# Tuning a minibinder against a bacterial DUF2750 protein

The surface this binder covers on its target, a bacterial DUF2750 domain-containing protein, has two parts. Helices supply a patch of phenylalanine, leucine and valine, and beside it runs a strand in which lysines alternate with hydrophobic residues. The 82-residue minibinder lays its first helix across the patch and pairs its third strand with the target's strand.

Target sequence: MQVSPVYKPISKDLFLKVGLFKSMMYCGVLWGLYKDGWAMSRHQDDPIFPFWLSAAHAERYVKAYWPNYTVRKIDPKDFNNALLPTLQRLNVIPALYTAKGLKVKLTALQMSQFFFSSQTLHFI

Starting binder: MSEEERKKREDEYVQYLLTKIVFLAVENGAKGLEELIEKVLEEIRKVAEPTLRKGENVIEIEVKTKSGKIYYMEIEKEKEEQ

The predicted pose of the binder on its target:
Amino acid sequence: MQVSPVYKPISKDLFLKVGLFKSMMYCGVLWGLYKDGWAMSRHQDDPIFPFWLSAAHAERYVKAYWPNYTVRKIDPKDFNNALLPTLQRLNVIPALYTAKGLKVKLTALQMSQFFFSSQTLHFI
Amino acid sequence: MSEEERKKREDEYVQYLLTKIVFLAVENGAKGLEELIEKVLEEIRKVAEPTLRKGENVIEIEVKTKSGKIYYMEIEKEKEEQ
């Protein structure tokens, strides 16, 4: 029955899920940690800006590791138009902290290109 | 299609495929992620030059495109434990 492995990792279903994911970032809400300024971590002397896709996940994280910080909403437009350019100038790496314990790091420029560019939606 | 248009479309395809890797990291988590990444890199290799480096708690991905752009991504496993 099964011929040679059918190449389907880039299936129609995955295309739709990636498109919904990007729409959630663009149209949804991002979350950071705030106390007299946005939280930045010094992991091995590399400054990173942590952010989350879920307030609940950010709340669990702040309770565990960042006492006295507040989870604060980041407007995706402000993120892309103001924050990411500032992070790029300061050589601070935005890091998406996932609910499953991974940190995805991209440069601020790439974060903007990957998630806030309309070009990728044209391929979907 | 001009050569510049082809390179632009290939760059956009690479960006899309790298975005899929981020989605997989978010939804799938660490289990089996390396295999899924390798499959995506097979697609990237058709139009660009991907490199995968694996550490104990980190996956580093670099893609050099025909237009000369270099994309980086790092996926790190949280190792802080309480």
């Amino acid at each position: 029955m099964q011929v040679s492995p059918v190449y389907k990792p880039i299936s129609k279903d995955l295309f739709l899920k990636v498109g919904l994911f990007k729409s959630m970032m663009y149209c949804g809400v991002l979350w950071g940690l705030y106390k007299d300024g946005w939280a930045m971590s010094r992991h091995q002397d590399d400054p990173i800006f942590p952010f989350w896709l879920s307030a609940a996940h950010a709340e669990r994280y702040v309770k565990a590791y960042w006492p006295n910080y507040t989870v604060r909403k980041i407007d995706p437009k402000d993120f892309n138009n103001a924050l990411l350019p500032t992070l790029q100038r300061l050589n601070v790496i935005p890091a998406l902290y996932t609910a499953k314990g991974l940190k995805v790091k991209l440069t601020a420029l790439q974060m903007s290109q990957f998630f806030f560019s309309s070009q990728t939606l044209h391929f979907i | 299609m001009s050569e510049e248009e082809r390179k632009k479309r290939e760059d956009e395809y690479v960006q899309y495929l790298l975005t899929k890797i981020v989605f997989l990291a978010v939804e799938n988590g660490a289990k089996g992620l390396e295999e899924l990444i390798e499959k995506v890199l097979e697609e990237i290799r058709k139009v660009a030059e991907p490199t995968l480096r694996k550490g104990e708690n980190v996956i580093e991905i670099e893609v050099k495109t025909k237009s000369g752009k270099i994309y980086y991504m790092e996926i790190e496993k949280e190792k802080e434990e309480q």

All structures and effects on binding described here are computed, and none is measured in a laboratory. Each round mutates the working design, the best binder so far, and is judged against it.

## Round 1: A25K/M73Q

Would ordering A25K/M73Q give me a better binder?

Prediction: No, a far worse one. Binder A25 sits close to target T98, L102 and V104, while binder M73 rests against target V104 and L106. The variant cannot be placed reliably on the target. Charged and polar groups probably suit this greasy region poorly, though neither mutation can be blamed individually. Both are dropped.

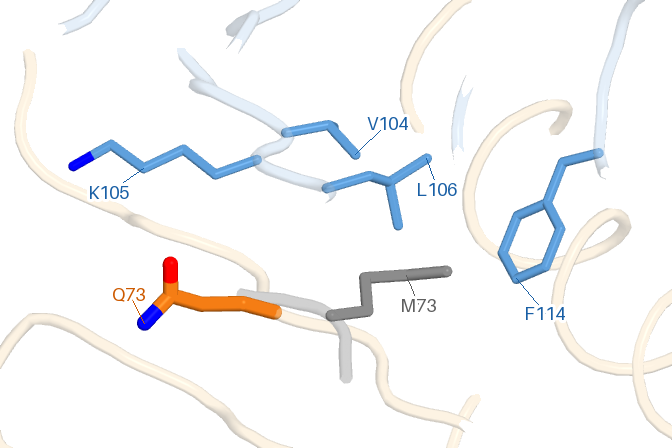
M73Q overlaid on the earlier pose, with the old side chain gray, the new one orange, and target V104, K105, L106 and F114 blue. The close-ups each come from a single predicted structure, whose polar contacts are dashed; a bond that most other predictions lack is treated as absent in the text.

## Round 2: E80S/Q82T

Is E80S/Q82T deleterious to binding?

Prediction: No, it is neutral. In the binder's tail, serine loosens the contact E80 makes with target Y65, and position 82 has no consistent partner before or after. The Y65 contact seems to contribute little, and the starting design stays.

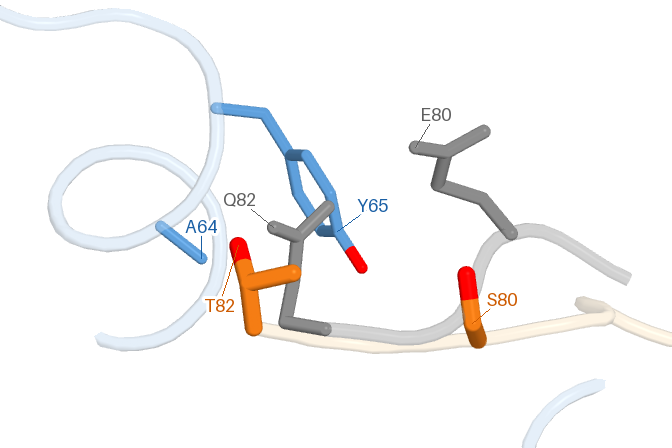
E80S/Q82T with target A64 and Y65.

## Round 3: V26L

Should I prioritize V26L?

Prediction: No particular reason; modelled binding is unchanged. On the first helix, the longer leucine keeps target F21 and reaches target T98, but binder F23 loses its own contact with F21. Gain and loss may cancel, and valine stays.

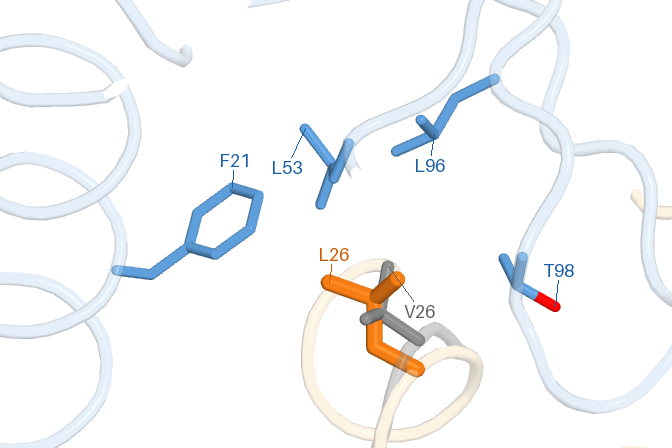
V26L with target F21, L53, L96 and T98.

## Round 4: K77E

Would K77E bind better or worse than the working design?

Prediction: Neither; about the same. Lysine and glutamate both lie against target L102 from the end of the binder's third strand, suggesting that the sign of the charge matters little here. K77 remains.

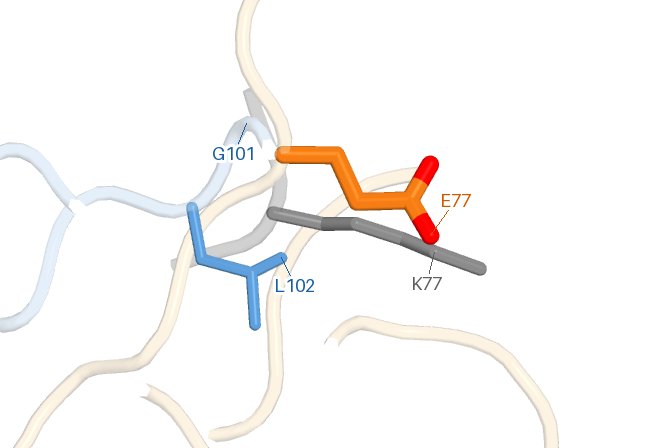
K77E with target G101 and L102.

## Round 5: N28F

Does N28F make the complex less stable?

Prediction: No, stability is about the same. At the end of the binder's first helix, asparagine only grazes target K100, and so does phenylalanine. The ring finds no new surface to cover and is not kept.

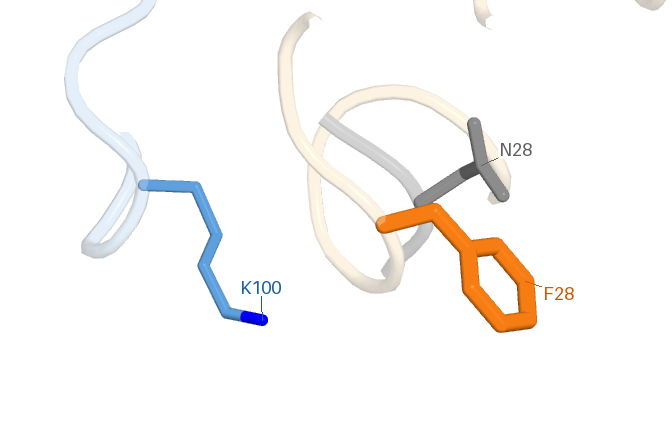
N28F with target K100.

## Round 6: Y16W/E43V

Does Y16W/E43V disrupt association with the target?

Prediction: No, association is unaffected. Binder Y16, on the first helix, touches target F15; tryptophan adds target I10, V18, Q119 and L121. Position 43, on the second helix, has no stable contact either way. Binder Y13 gains target I10, while binder F23 loses target L14. A wider footprint brings no computed benefit, so the pair is set aside.

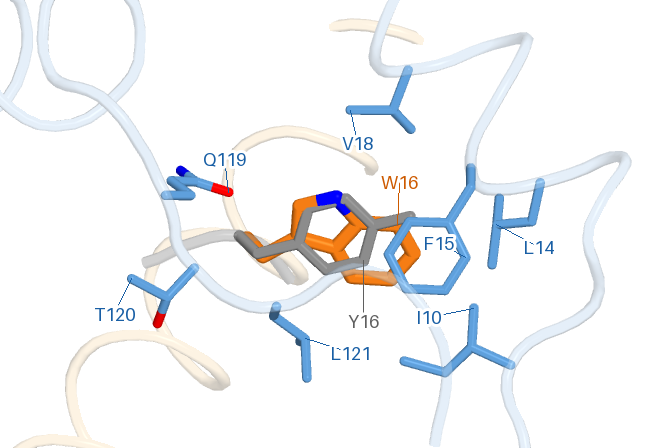
Y16W with target I10, F15, V18, Q119 and L121.

## Round 7: Y72H/I75L

Would ordering Y72H/I75L get me a better binder?

Prediction: No, an equivalent one. Binder position 72 hydrogen-bonds to target Q110 through the backbone, a bond that survives with histidine. Along the same strand, leucine at 75 trades target L102 for V104, one hydrophobic partner for another. Neither is adopted.

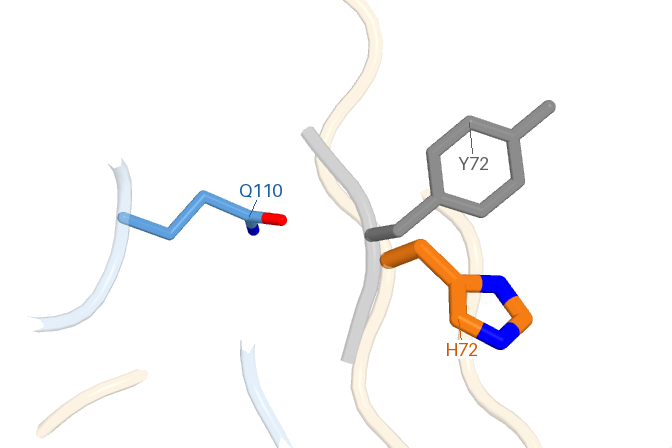
Y72H with target Q110.

## Round 8: Y72T/E78I

Is Y72T/E78I harmful to binding?

Prediction: No, it is advantageous. Threonine retains the backbone bond to target Q110. Just past the binder's strand, isoleucine at 78 preserves the backbone pairing with target G101 and the contact with target K103, and now also nestles against G101. Binder I75 gains target V104. Closer packing along the paired strands may explain the gain, although the mutations are not tested separately. Both enter the working design.

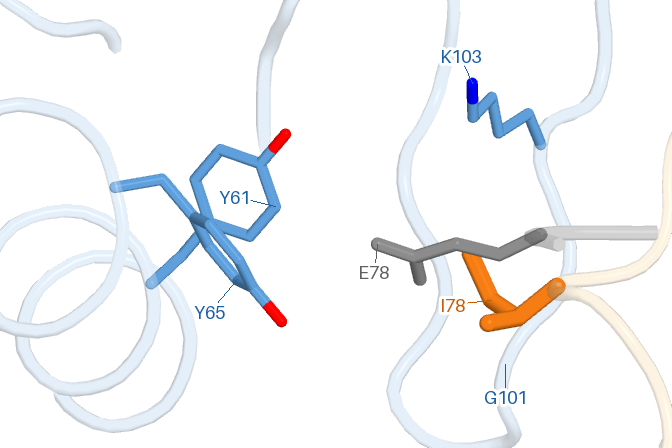
E78I with target Y61, Y65, G101 and K103.

## Round 9: Y16D

Does Y16D deserve priority?

Prediction: Not especially; expected binding is unchanged. Binder Y16 now lies against target F15, V18, L121 and F123. Aspartate exchanges these for a salt bridge to target K22, which may compensate. Binder E81 also gains a hydrogen bond to target H43, while binder Q15 loses one to target Q119. Tyrosine stays.

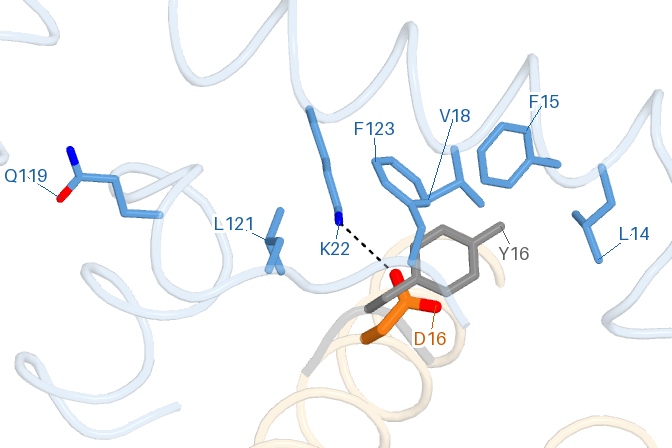
Y16D with target F15, V18, K22, L121 and F123.

## Round 10: F23L

Would the F23L variant bind better or worse?

Prediction: About the same. On the first helix, leucine holds target K17 and F21 but gives up L14. Binder Y13 and I78 pick up contacts as binder V26 and E27 shed others. A smaller hydrophobic residue seems sufficient, though F23 is retained.

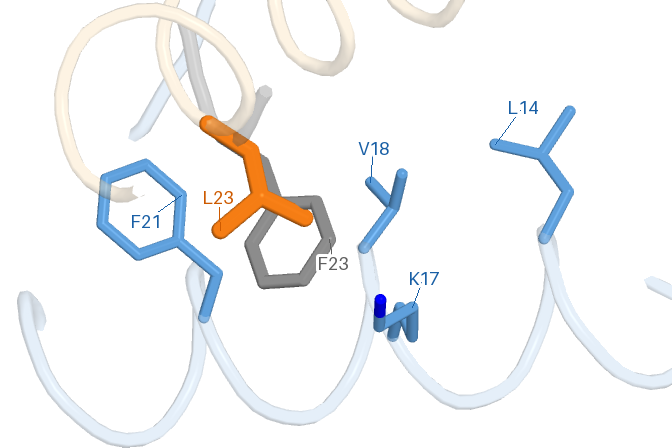
F23L with target L14, K17, V18 and F21.

## Round 11: K20Y

Does K20Y destabilize the association?

Prediction: No, the association becomes more stable. Both side chains reach from the first helix to target L14 and V18, so the contacts alone do not explain the result. An aromatic ring plausibly covers these hydrophobic residues better than a flexible, charged lysine. K20Y is carried forward.

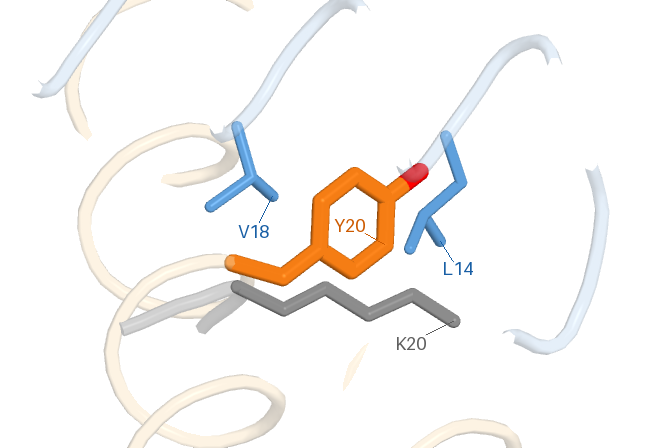
K20Y with target L14 and V18.

## Round 12: I70A

Does I70A disrupt the complex?

Prediction: No, it is unaffected. Isoleucine and alanine on the binder's third strand each just brush target Q110, so trimming the side chain removes little from the interface. The working design keeps I70.

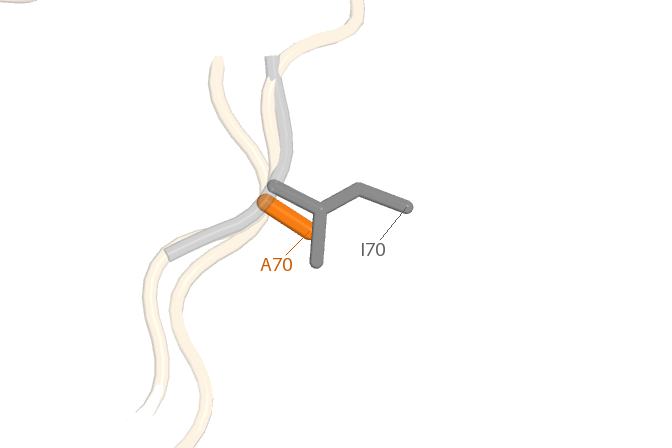
I70A, with no target residue near enough to draw.

## Round 13: E74N/E80Q

Would E74N/E80Q be a better binder to order?

Prediction: No, a comparable one. Binder position 74 pairs with target K105 backbone to backbone, with or without its negative charge. Glutamine at 80 makes fuller contact with target Y65, and binder A30 gains target L102, without a computed payoff. Neither mutation is kept.

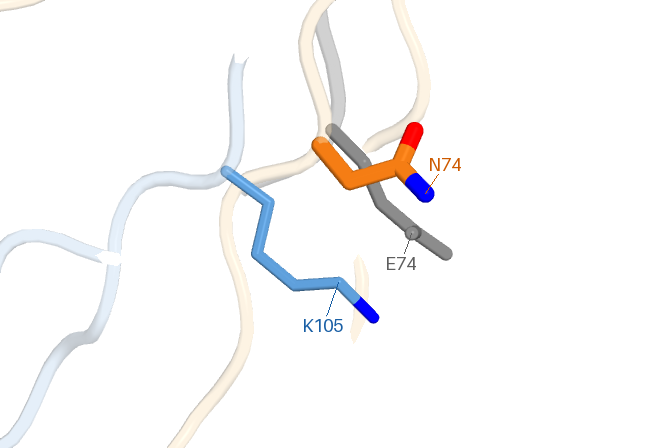
E74N with target K105.

## Round 14: E27R

Is E27R deleterious?

Prediction: No, it is neutral. Arginine on the first helix brings a positive charge near target K17, but the backbone bond to target K100 persists. These flexible side chains may be able to ease the repulsion. Target I10 meanwhile swaps binder E43 for Y13 and Y16. Glutamate stays.

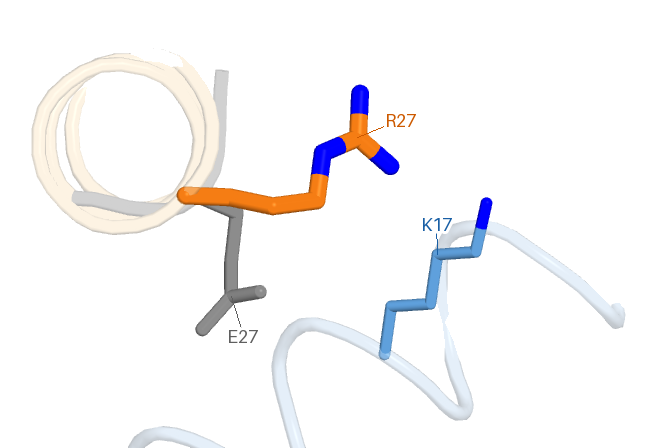
E27R with target K17.

## Round 15: G29D/T72Q

Should G29D/T72Q move up my list of binders to make?

Prediction: No particular reason; modelled binding holds level. In a binder loop, aspartate skims target K100 and L102 as glycine does. Glutamine at 72 maintains the backbone bond to target Q110. Binder E27 loses its bond to target K100 at no apparent net cost. The pair is left behind.

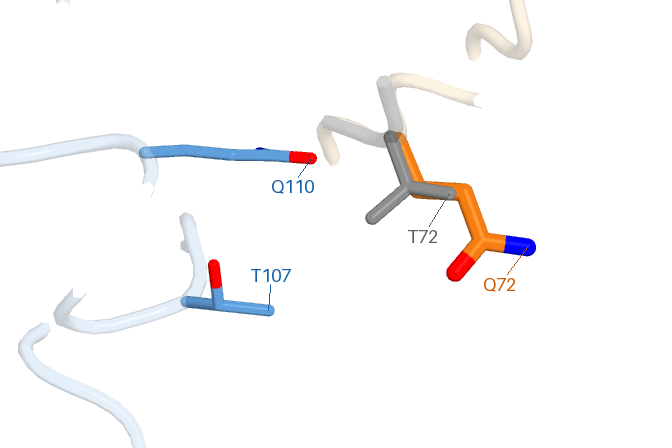
T72Q with target T107 and Q110.

## Round 16: K77W

Would K77W bind more or less tightly than the working design?

Prediction: Neither. Binder K77 now only grazes target G101 and L102, whereas tryptophan settles against L102. Target I10 changes partners as in round 14. With positive, negative and aromatic residues all tolerated, position 77 looks permissive, and lysine remains.

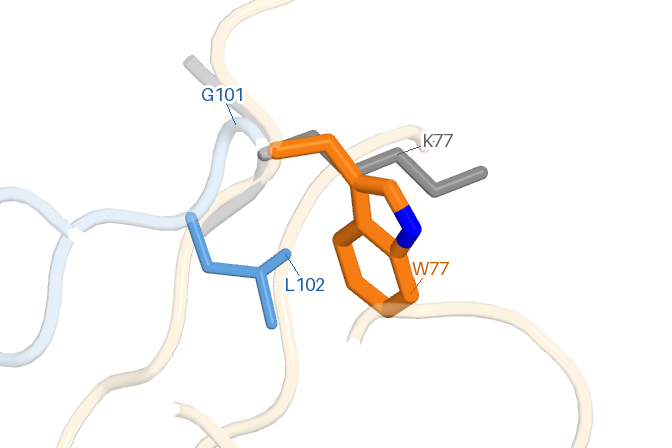
K77W with target G101 and L102.

## Round 17: V22A/K69V

Does V22A/K69V make the association less stable?

Prediction: No, stability is similar. From the first helix, binder V22 touches target F21, V104 and F115; alanine reaches only F21. Binder I75 also loses target V104, but binder T19 gains target F21, perhaps partly compensating. Position 69 on the binder's strand has no lasting contact in either form. Neither mutation is adopted.

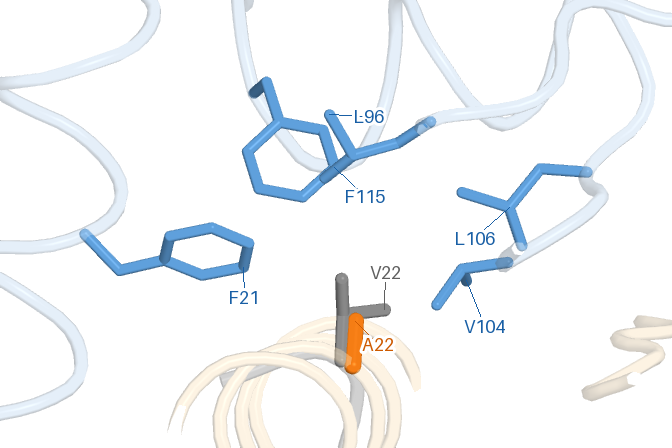
V22A with target F21, V104 and F115.

## Round 18: E12A

Does E12A interfere with association?

Prediction: No, association is unchanged. Binder E12, on the first helix, makes only glancing contact with target Q119, and alanine is similarly peripheral to target Q119 and L121. There seems little to lose here, and E12 stays.

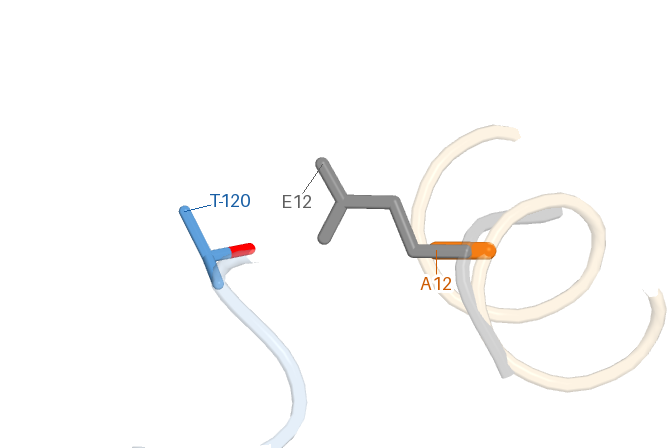
E12A with target T120.

## Round 19: V22I

Would ordering V22I improve on the binder I have?

Prediction: No, it is equivalent. Isoleucine keeps valine's partners and adds target L106 and F114, and binder E12 gains a hydrogen bond to target T120. Binder M73 loses target L106, however, so the packing may simply be redistributed. Valine is retained.

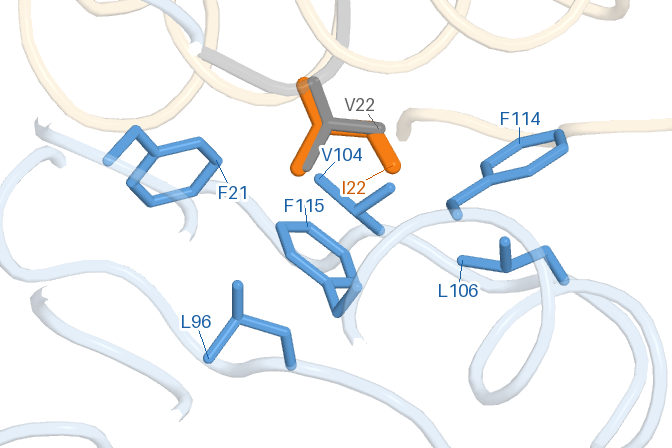
V22I with target F21, V104, L106, F114 and F115.

## The resulting design

The best design overall is K20Y/Y72T/E78I. It is predicted to bind better than the starting design, and its interface is modelled with confidence.

Final binder: MSEEERKKREDEYVQYLLTYIVFLAVENGAKGLEELIEKVLEEIRKVAEPTLRKGENVIEIEVKTKSGKIYTMEIEKIKEEQ

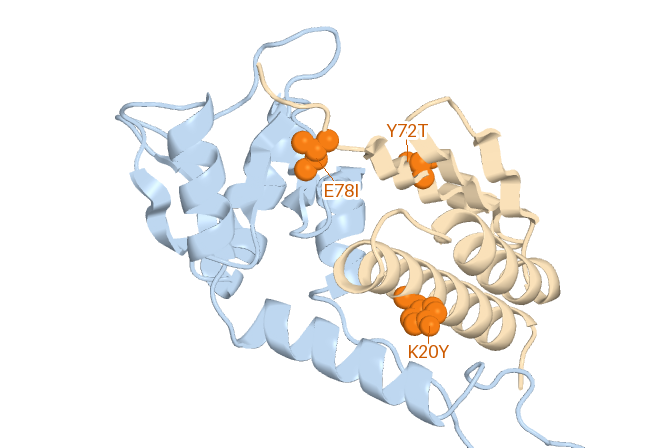
The final complex, with the target pale blue, the binder pale orange and the K20Y/Y72T/E78I side chains as orange spheres.

## What this target wants from a binder

The predictions favor a helix with a largely hydrophobic face. Binder L18, T19, V22, F23 and V26 together cover target F21, F114 and F115. At binder position 20, facing target L14 and V18, tyrosine is favored over lysine, the only gain traced to a single mutation. Positions 22, 23 and 26 accept modest changes in nonpolar size, and position 16 accepts either an aromatic ring or an aspartate that pairs with target K22.

They also favor a paired strand, with binder positions 74, 76 and 78 bonding through the backbone to target K105, K103 and G101. Binder E76 adds salt bridges to both lysines, while hydrophobic M73 and I75 cover target L102, V104 and L106. Threonine at 72 and isoleucine at 78 are favored as a pair.

The change to avoid is lysine at binder position 25 together with glutamine at 73, which suggests keeping the region facing target V104 nonpolar. Mutations at the binder's fringe, including positions 12, 28, 70, 77 and 80, leave predicted binding about the same, and added contacts alone are no assurance of a gain.